The starting design was a nanobody directed at a BolA protein from Pentapetalae.

Target sequence: MASRAVASRAIRIKTKLSSELKPVLIDVEDVSHQHAGHAAVKHSGSGGETHFNVKIVSDKFDGQSLVKRHRMVYGLLDDELGSGLHALSIVAKTPKEA

Starting nanobody: EVQLVESGGGLVQPGGSLRLSCTASGMISRIYEMGWYRQAPGNQRELAATIFGLTTPFYADSVKGRFTISRDKNTVYLQMNSLKPEDTAVYYCHLIRYGGRRPADEYWGQGTQVTVSS

Numbering runs sequentially along each chain, without an antibody scheme. Structures and binding outcomes here are a prediction model's presumably sensible guesses, and none was measured.

The nanobody sat on a helical face of the target. Its CDR2 residues T50, F52 and F58 covered a patch formed by target L66, V67, H70, R71 and Y74. Target R71 also made a salt bridge with CDR1's E33, hydrogen-bonded to framework Y37 and lay against CDR3's I96. Further along, binder Y32 and Y98 flanked target Y74, while binder R30 paired with target D78. Each round was compared with the working design, the best so far, which changed only when a variant beat it.

## Round 1: F58D

F58D ranked far worse. The binder's phenylalanine had rested on target L66, V67 and H70, and with aspartate the model found no reliable pose. A short, charged side chain is probably a poor cover for this largely nonpolar patch.

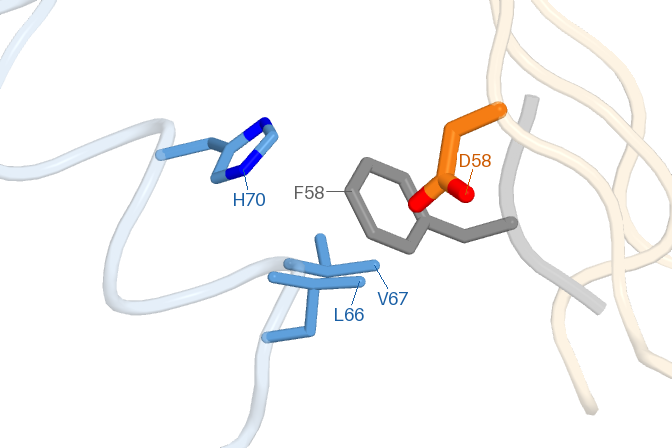
F58D beside target L66, V67 and H70, with the old side chain gray, the new one orange and target residues blue. The close-ups each come from a single predicted structure, whose polar contacts are dashed; some don't hold up in repeat predictions, and the text doesn't count them.

## Round 2: Y32H

Y32H came out ahead in the prediction and became the working design. The CDR1 tyrosine had lain against target Y74 and L81, hydrogen-bonding to the L81 backbone. Histidine kept both packing partners but also touched D78 and hydrogen-bonded to it instead. A compact ring with polar nitrogens seemed to suit this boundary between hydrophobic and acidic surface.

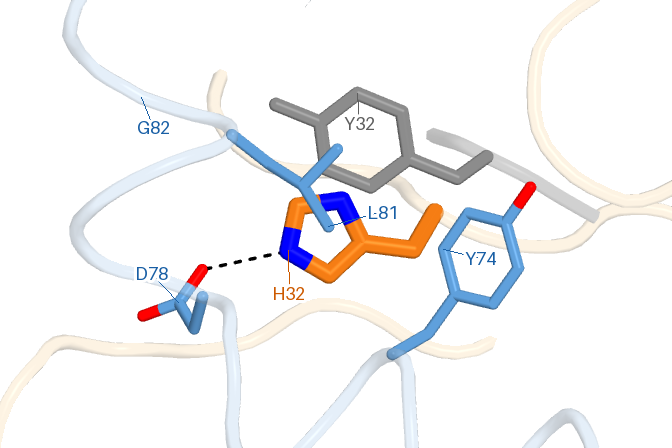
Y32H with target Y74, D78, L81 and G82.

## Round 3: F58L

With F58L, the nanobody was much less likely to bind, by the model. Leucine reached target L66 and V67 but missed H70, and binder T50 lost V67. Hydrophobicity alone apparently could not replace the ring.

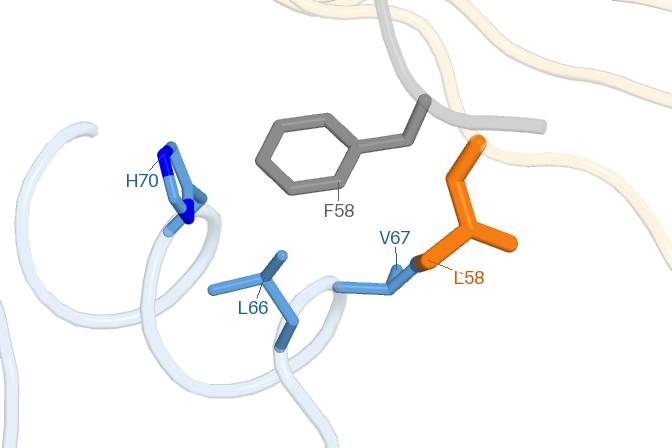
F58L against target L66, V67 and H70.

## Round 4: G53S/G100Y

G53S/G100Y fell far behind in the prediction. Serine in CDR2 only grazed target Y74, as glycine had, and the CDR3 tyrosine merely brushed D78 and D79. Meanwhile, binder R30 lost a salt bridge to target D79, and binder H32 its packing on Y74 and D78. Either mutation could have unsettled CDR1.

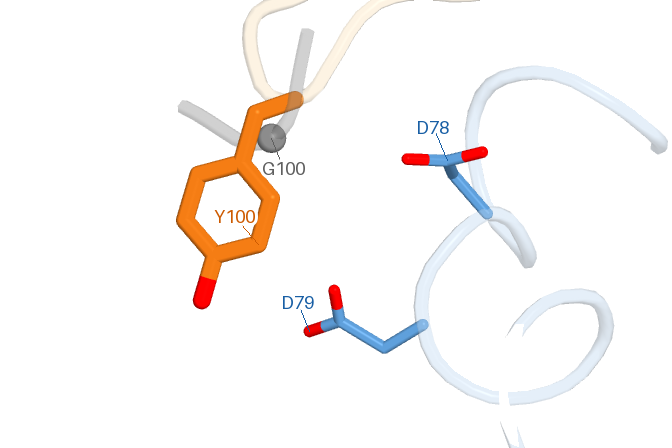
G100Y near target D78 and D79.

## Round 5: T56M

T56M ranked much worse. The CDR2 threonine had skimmed target H70, Y74 and L88, whereas methionine settled against H70 and S89. The closer contact brought no benefit, and the contacts did not explain the drop.

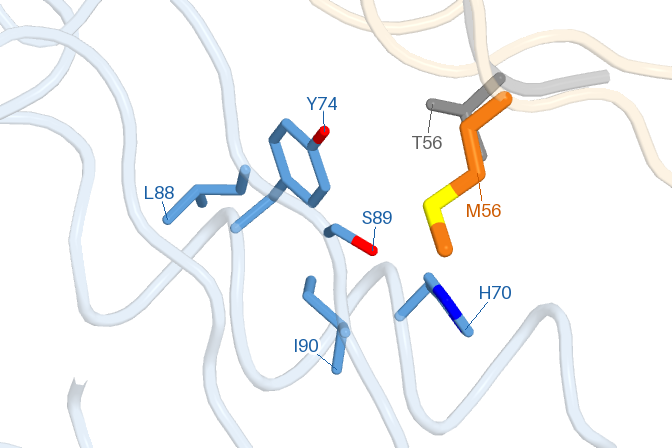
T56M among target H70, Y74, L88, S89 and I90.

## Round 6: E33Y/Y98K

The model rated E33Y/Y98K far less likely to bind and could not place it confidently. Binder E33 had supplied the salt bridge to target R71, while Y98 had hydrogen-bonded to that residue's backbone and rested on G75 and D78. Removing an acid and adding a base near an arginine plausibly hurt, though the two effects were not separated.

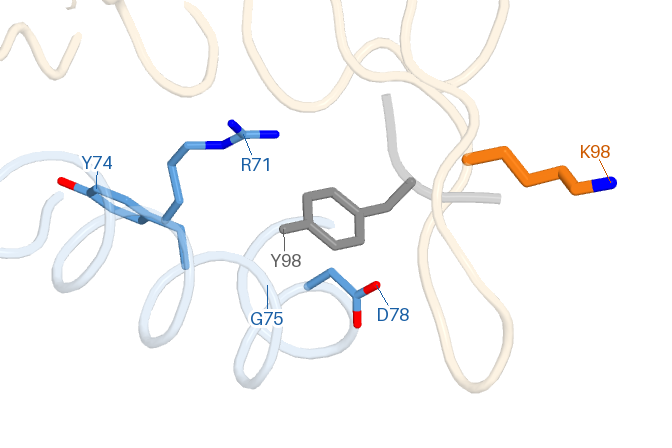
Y98K with target R71, Y74, G75 and D78.

## Round 7: F52K/F58P

F52K/F58P ranked far below the working design. No dependable pose remained once both rings over the target's L66-to-Y74 patch were gone. Lysine may have been repelled by target R71, and proline may have strained the binder's backbone.

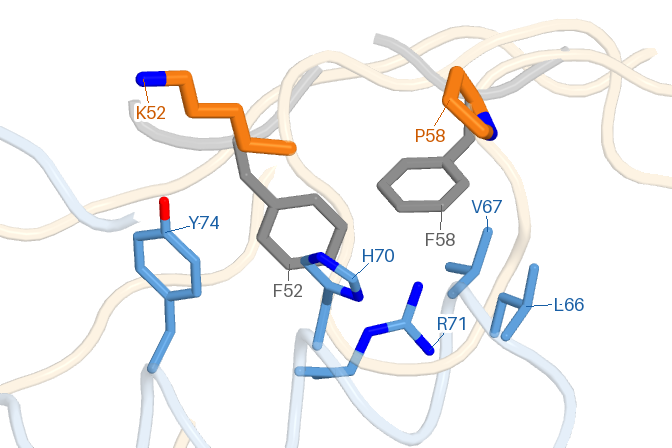
F52K/F58P laid onto the earlier design's pose, with target L66, V67, H70, R71 and Y74.

## Round 8: G100Y

G100Y alone came out behind in the prediction. Glycine had brushed target D78, but tyrosine found no stable partner, and binder H32 lost its hydrogen bond to D78. Bulk here seemed to disturb neighboring contacts. The steeper fall in round 4 suggested that G53S had added its own cost.

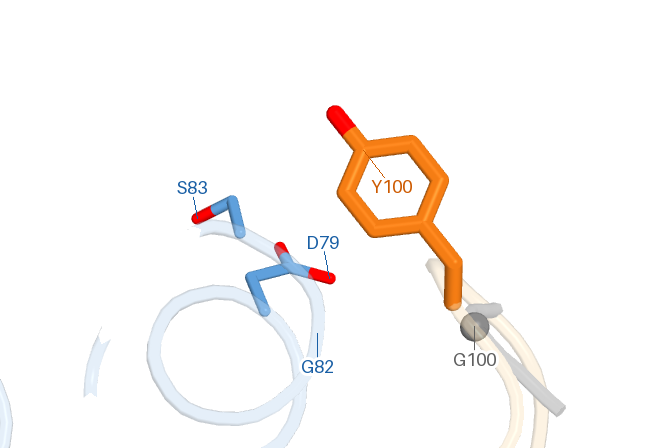
G100Y near target D79, G82 and S83, with the old binder laid onto the new pose.

## Round 9: S29F/G99K

S29F/G99K was more likely to bind, by the model, and both mutations were carried forward. CDR1 position 29 made no lasting target contact before or after. In CDR3, lysine formed a salt bridge with target D79 where glycine had offered nothing, while binder R30 gave up D79 and binder I96 left target R71. Charge pairing was the natural explanation, but neither mutation was tried alone.

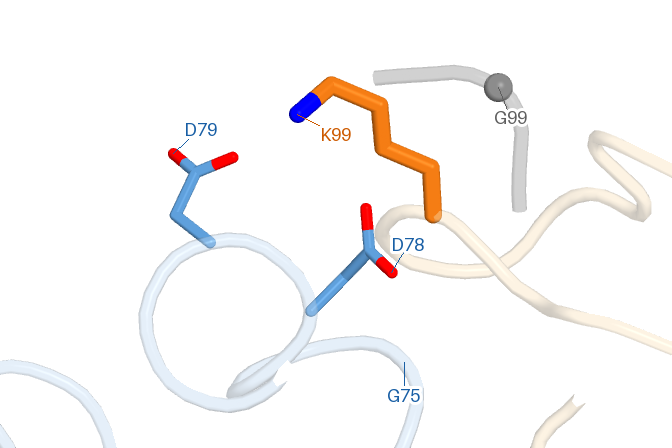
G99K with target G75, D78 and D79, the old binder laid onto the new pose.

## Round 10: F58Y

F58Y ranked far worse. Tyrosine held on to target V67 but lost L66 and H70. Even an added hydroxyl seemed too much, suggesting that the site needed a close fit as well as a ring.

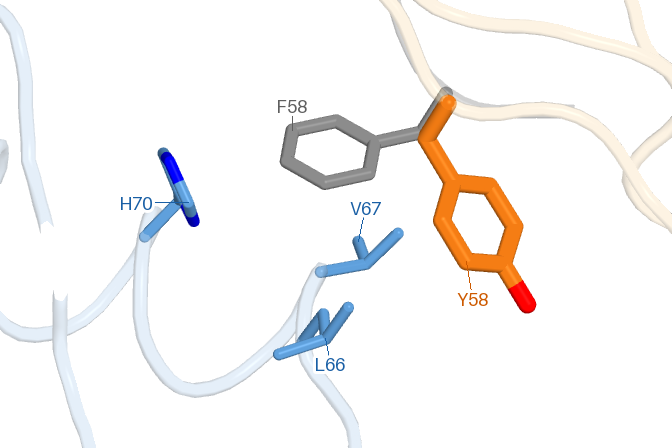
F58Y beside target L66, V67 and H70.

## Round 11: F52Y/G53S

The prediction put F52Y/G53S a long way behind. Binder F52 had nestled among target V67, H70, R71 and Y74, with G53 just reaching Y74, and the variant had no convincing pose. Either new hydroxyl might have crowded this part of CDR2.

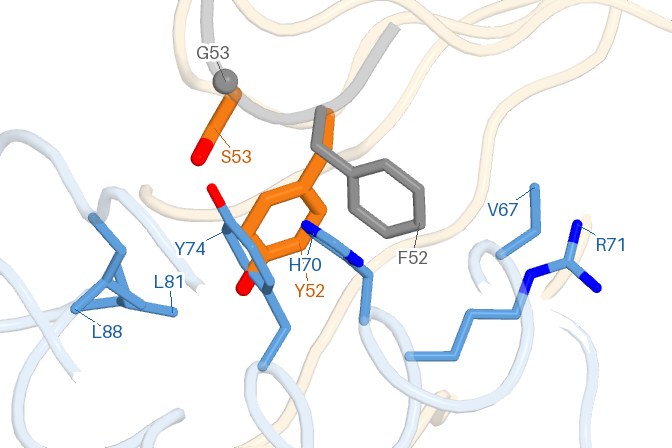
F52Y/G53S laid onto the earlier design's pose, with target V67, H70, R71, Y74, L81 and L88.

## Round 12: F58L

F58L, now on the updated working design, ranked much worse. This time leucine touched target L66, V67 and H70, just as phenylalanine did. However, binder H32 lost target Y74, and binder R97 its salt bridge to D78. Perhaps the different shape shifted how the whole nanobody sat.

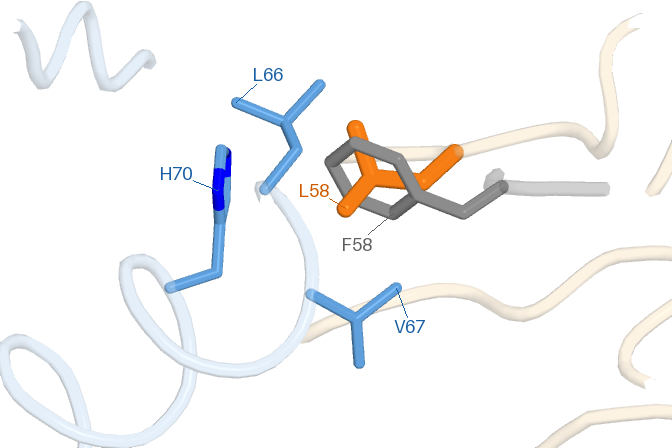
F58L with target L66, V67 and H70.

## Round 13: T50S/F58I

T50S/F58I left the nanobody far less likely to bind, by the model. Both original side chains had leaned on target V67, and with both made smaller the placement became uncertain. This fitted the other results at position 58, leaving the part played by T50S unknown.

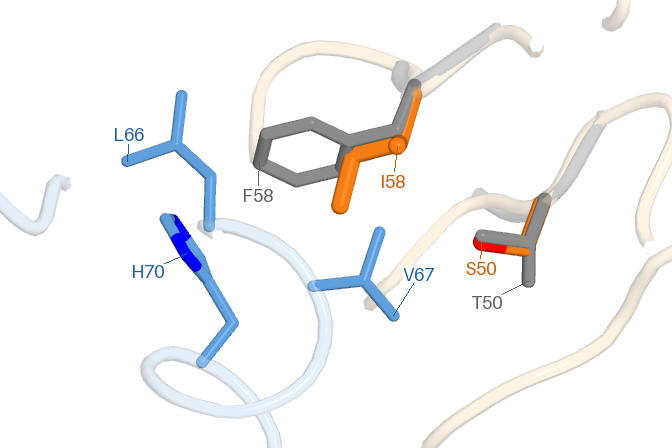
T50S/F58I laid onto the earlier design's pose, with target L66, V67 and H70.

## Round 14: T56M

In the current background, T56M ranked worse. Methionine made only glancing contact with target H70 and L88, like threonine, and additionally with I90. As in round 5, the longer reach earned nothing, for no evident reason.

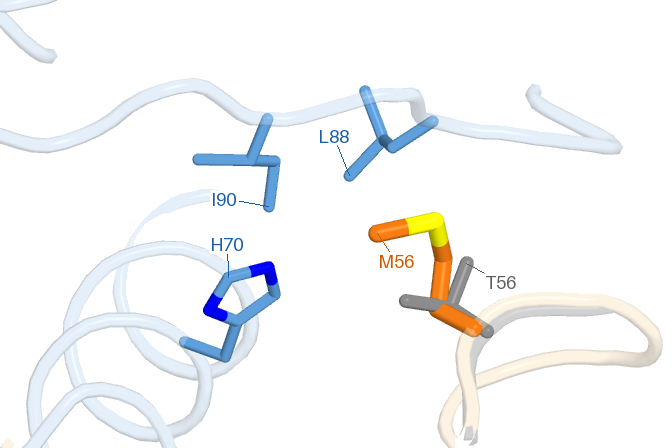
T56M near target H70, L88 and I90.

## Round 15: I96G

I96G came out ahead in the prediction and entered the working design. Neither isoleucine nor glycine steadily touched the target at this stage. Elsewhere, binder R30 gained packing on target L81, while binder R97 lost its packing on D78. The benefit was presumably indirect, perhaps from letting CDR3 settle differently.

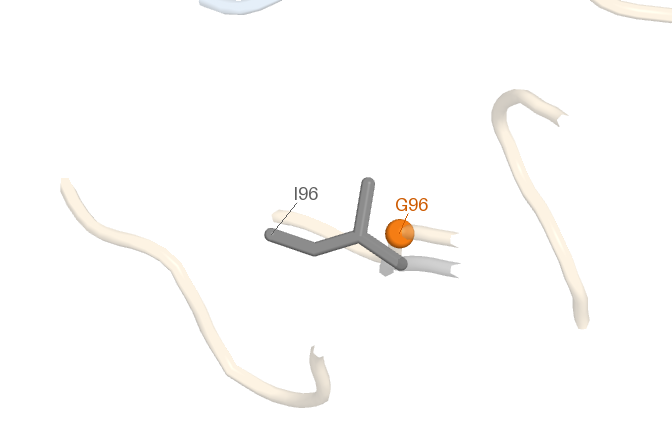
I96G, with no target residue close enough to be drawn.

## Round 16: H32I

By the model, H32I was much less likely to bind. Isoleucine kept only target Y74, losing L81 and D78. A branched, nonpolar side chain could not supply histidine's hydrogen bond to the acid, which probably mattered.

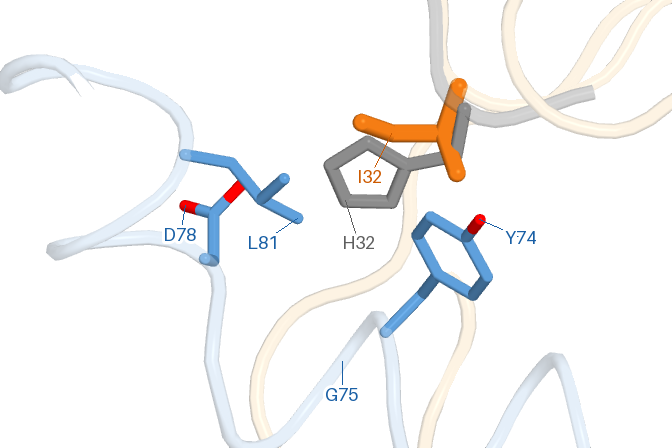
H32I with target Y74, G75, D78 and L81.

## Round 17: H32F/F58D

H32F/F58D ranked far worse, and the model gave no trustworthy pose. Phenylalanine could not hydrogen-bond to target D78, and aspartate removed the ring from L66, V67 and H70. F58D alone had undone the pose in round 1, so this said little about H32F.

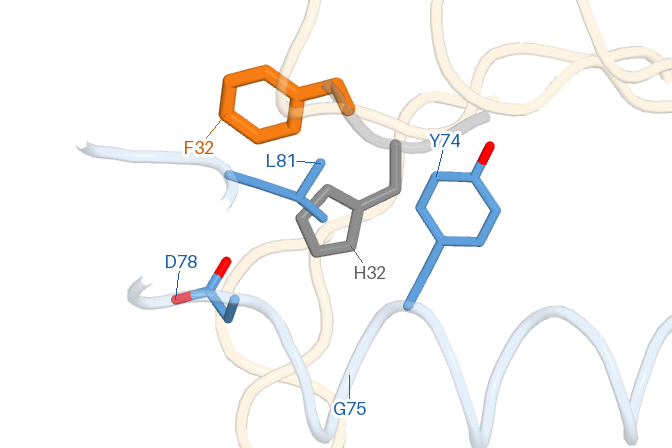
H32F with target Y74, G75, D78 and L81.

## What this target wants

The best design carried S29F/Y32H/I96G/G99K. It ranked far better than the start, with a confidently predicted interface.

Final nanobody: EVQLVESGGGLVQPGGSLRLSCTASGMIFRIHEMGWYRQAPGNQRELAATIFGLTTPFYADSVKGRFTISRDKNTVYLQMNSLKPEDTAVYYCHLGRYKGRRPADEYWGQGTQVTVSS

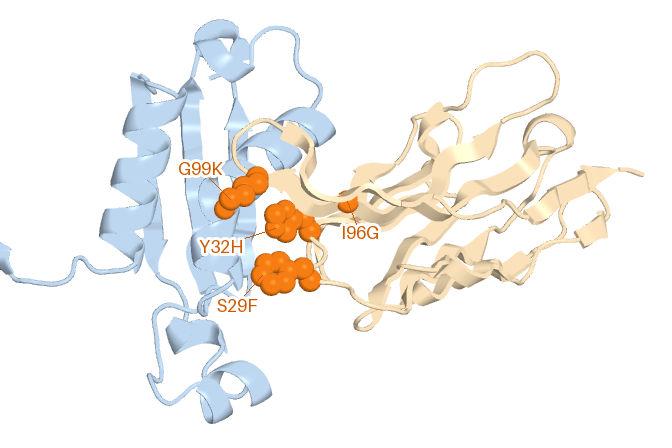
The final complex, with the target pale blue, the binder pale orange and side chains that differ from the start as orange spheres.

The predictions favored phenylalanine at binder position 58, over target L66, V67 and H70, with F52 and T50 covering the adjoining surface. Every replacement of F58 fared badly, even tyrosine and leucine. The evidence for F52 and T50 was weaker, since they changed only in pairs of mutations.

Around that patch, the favored design matched the target's charges. Binder E33, Y37 and Y98 held target R71 through a salt bridge and hydrogen bonds. Binder R30, R97 and K99 paired with target D78, K99 also with D79, and R101 with E20. At position 32, the predictions preferred histidine, a small polar ring able to rest on target Y74 and L81 while hydrogen-bonding to D78.

The model also favored glycine at binder positions 96 and 100, the latter making a backbone hydrogen bond with target G75. Its results argued against a purely nonpolar residue at 32, extra bulk at 56 or 100 and, above all, disturbing F58.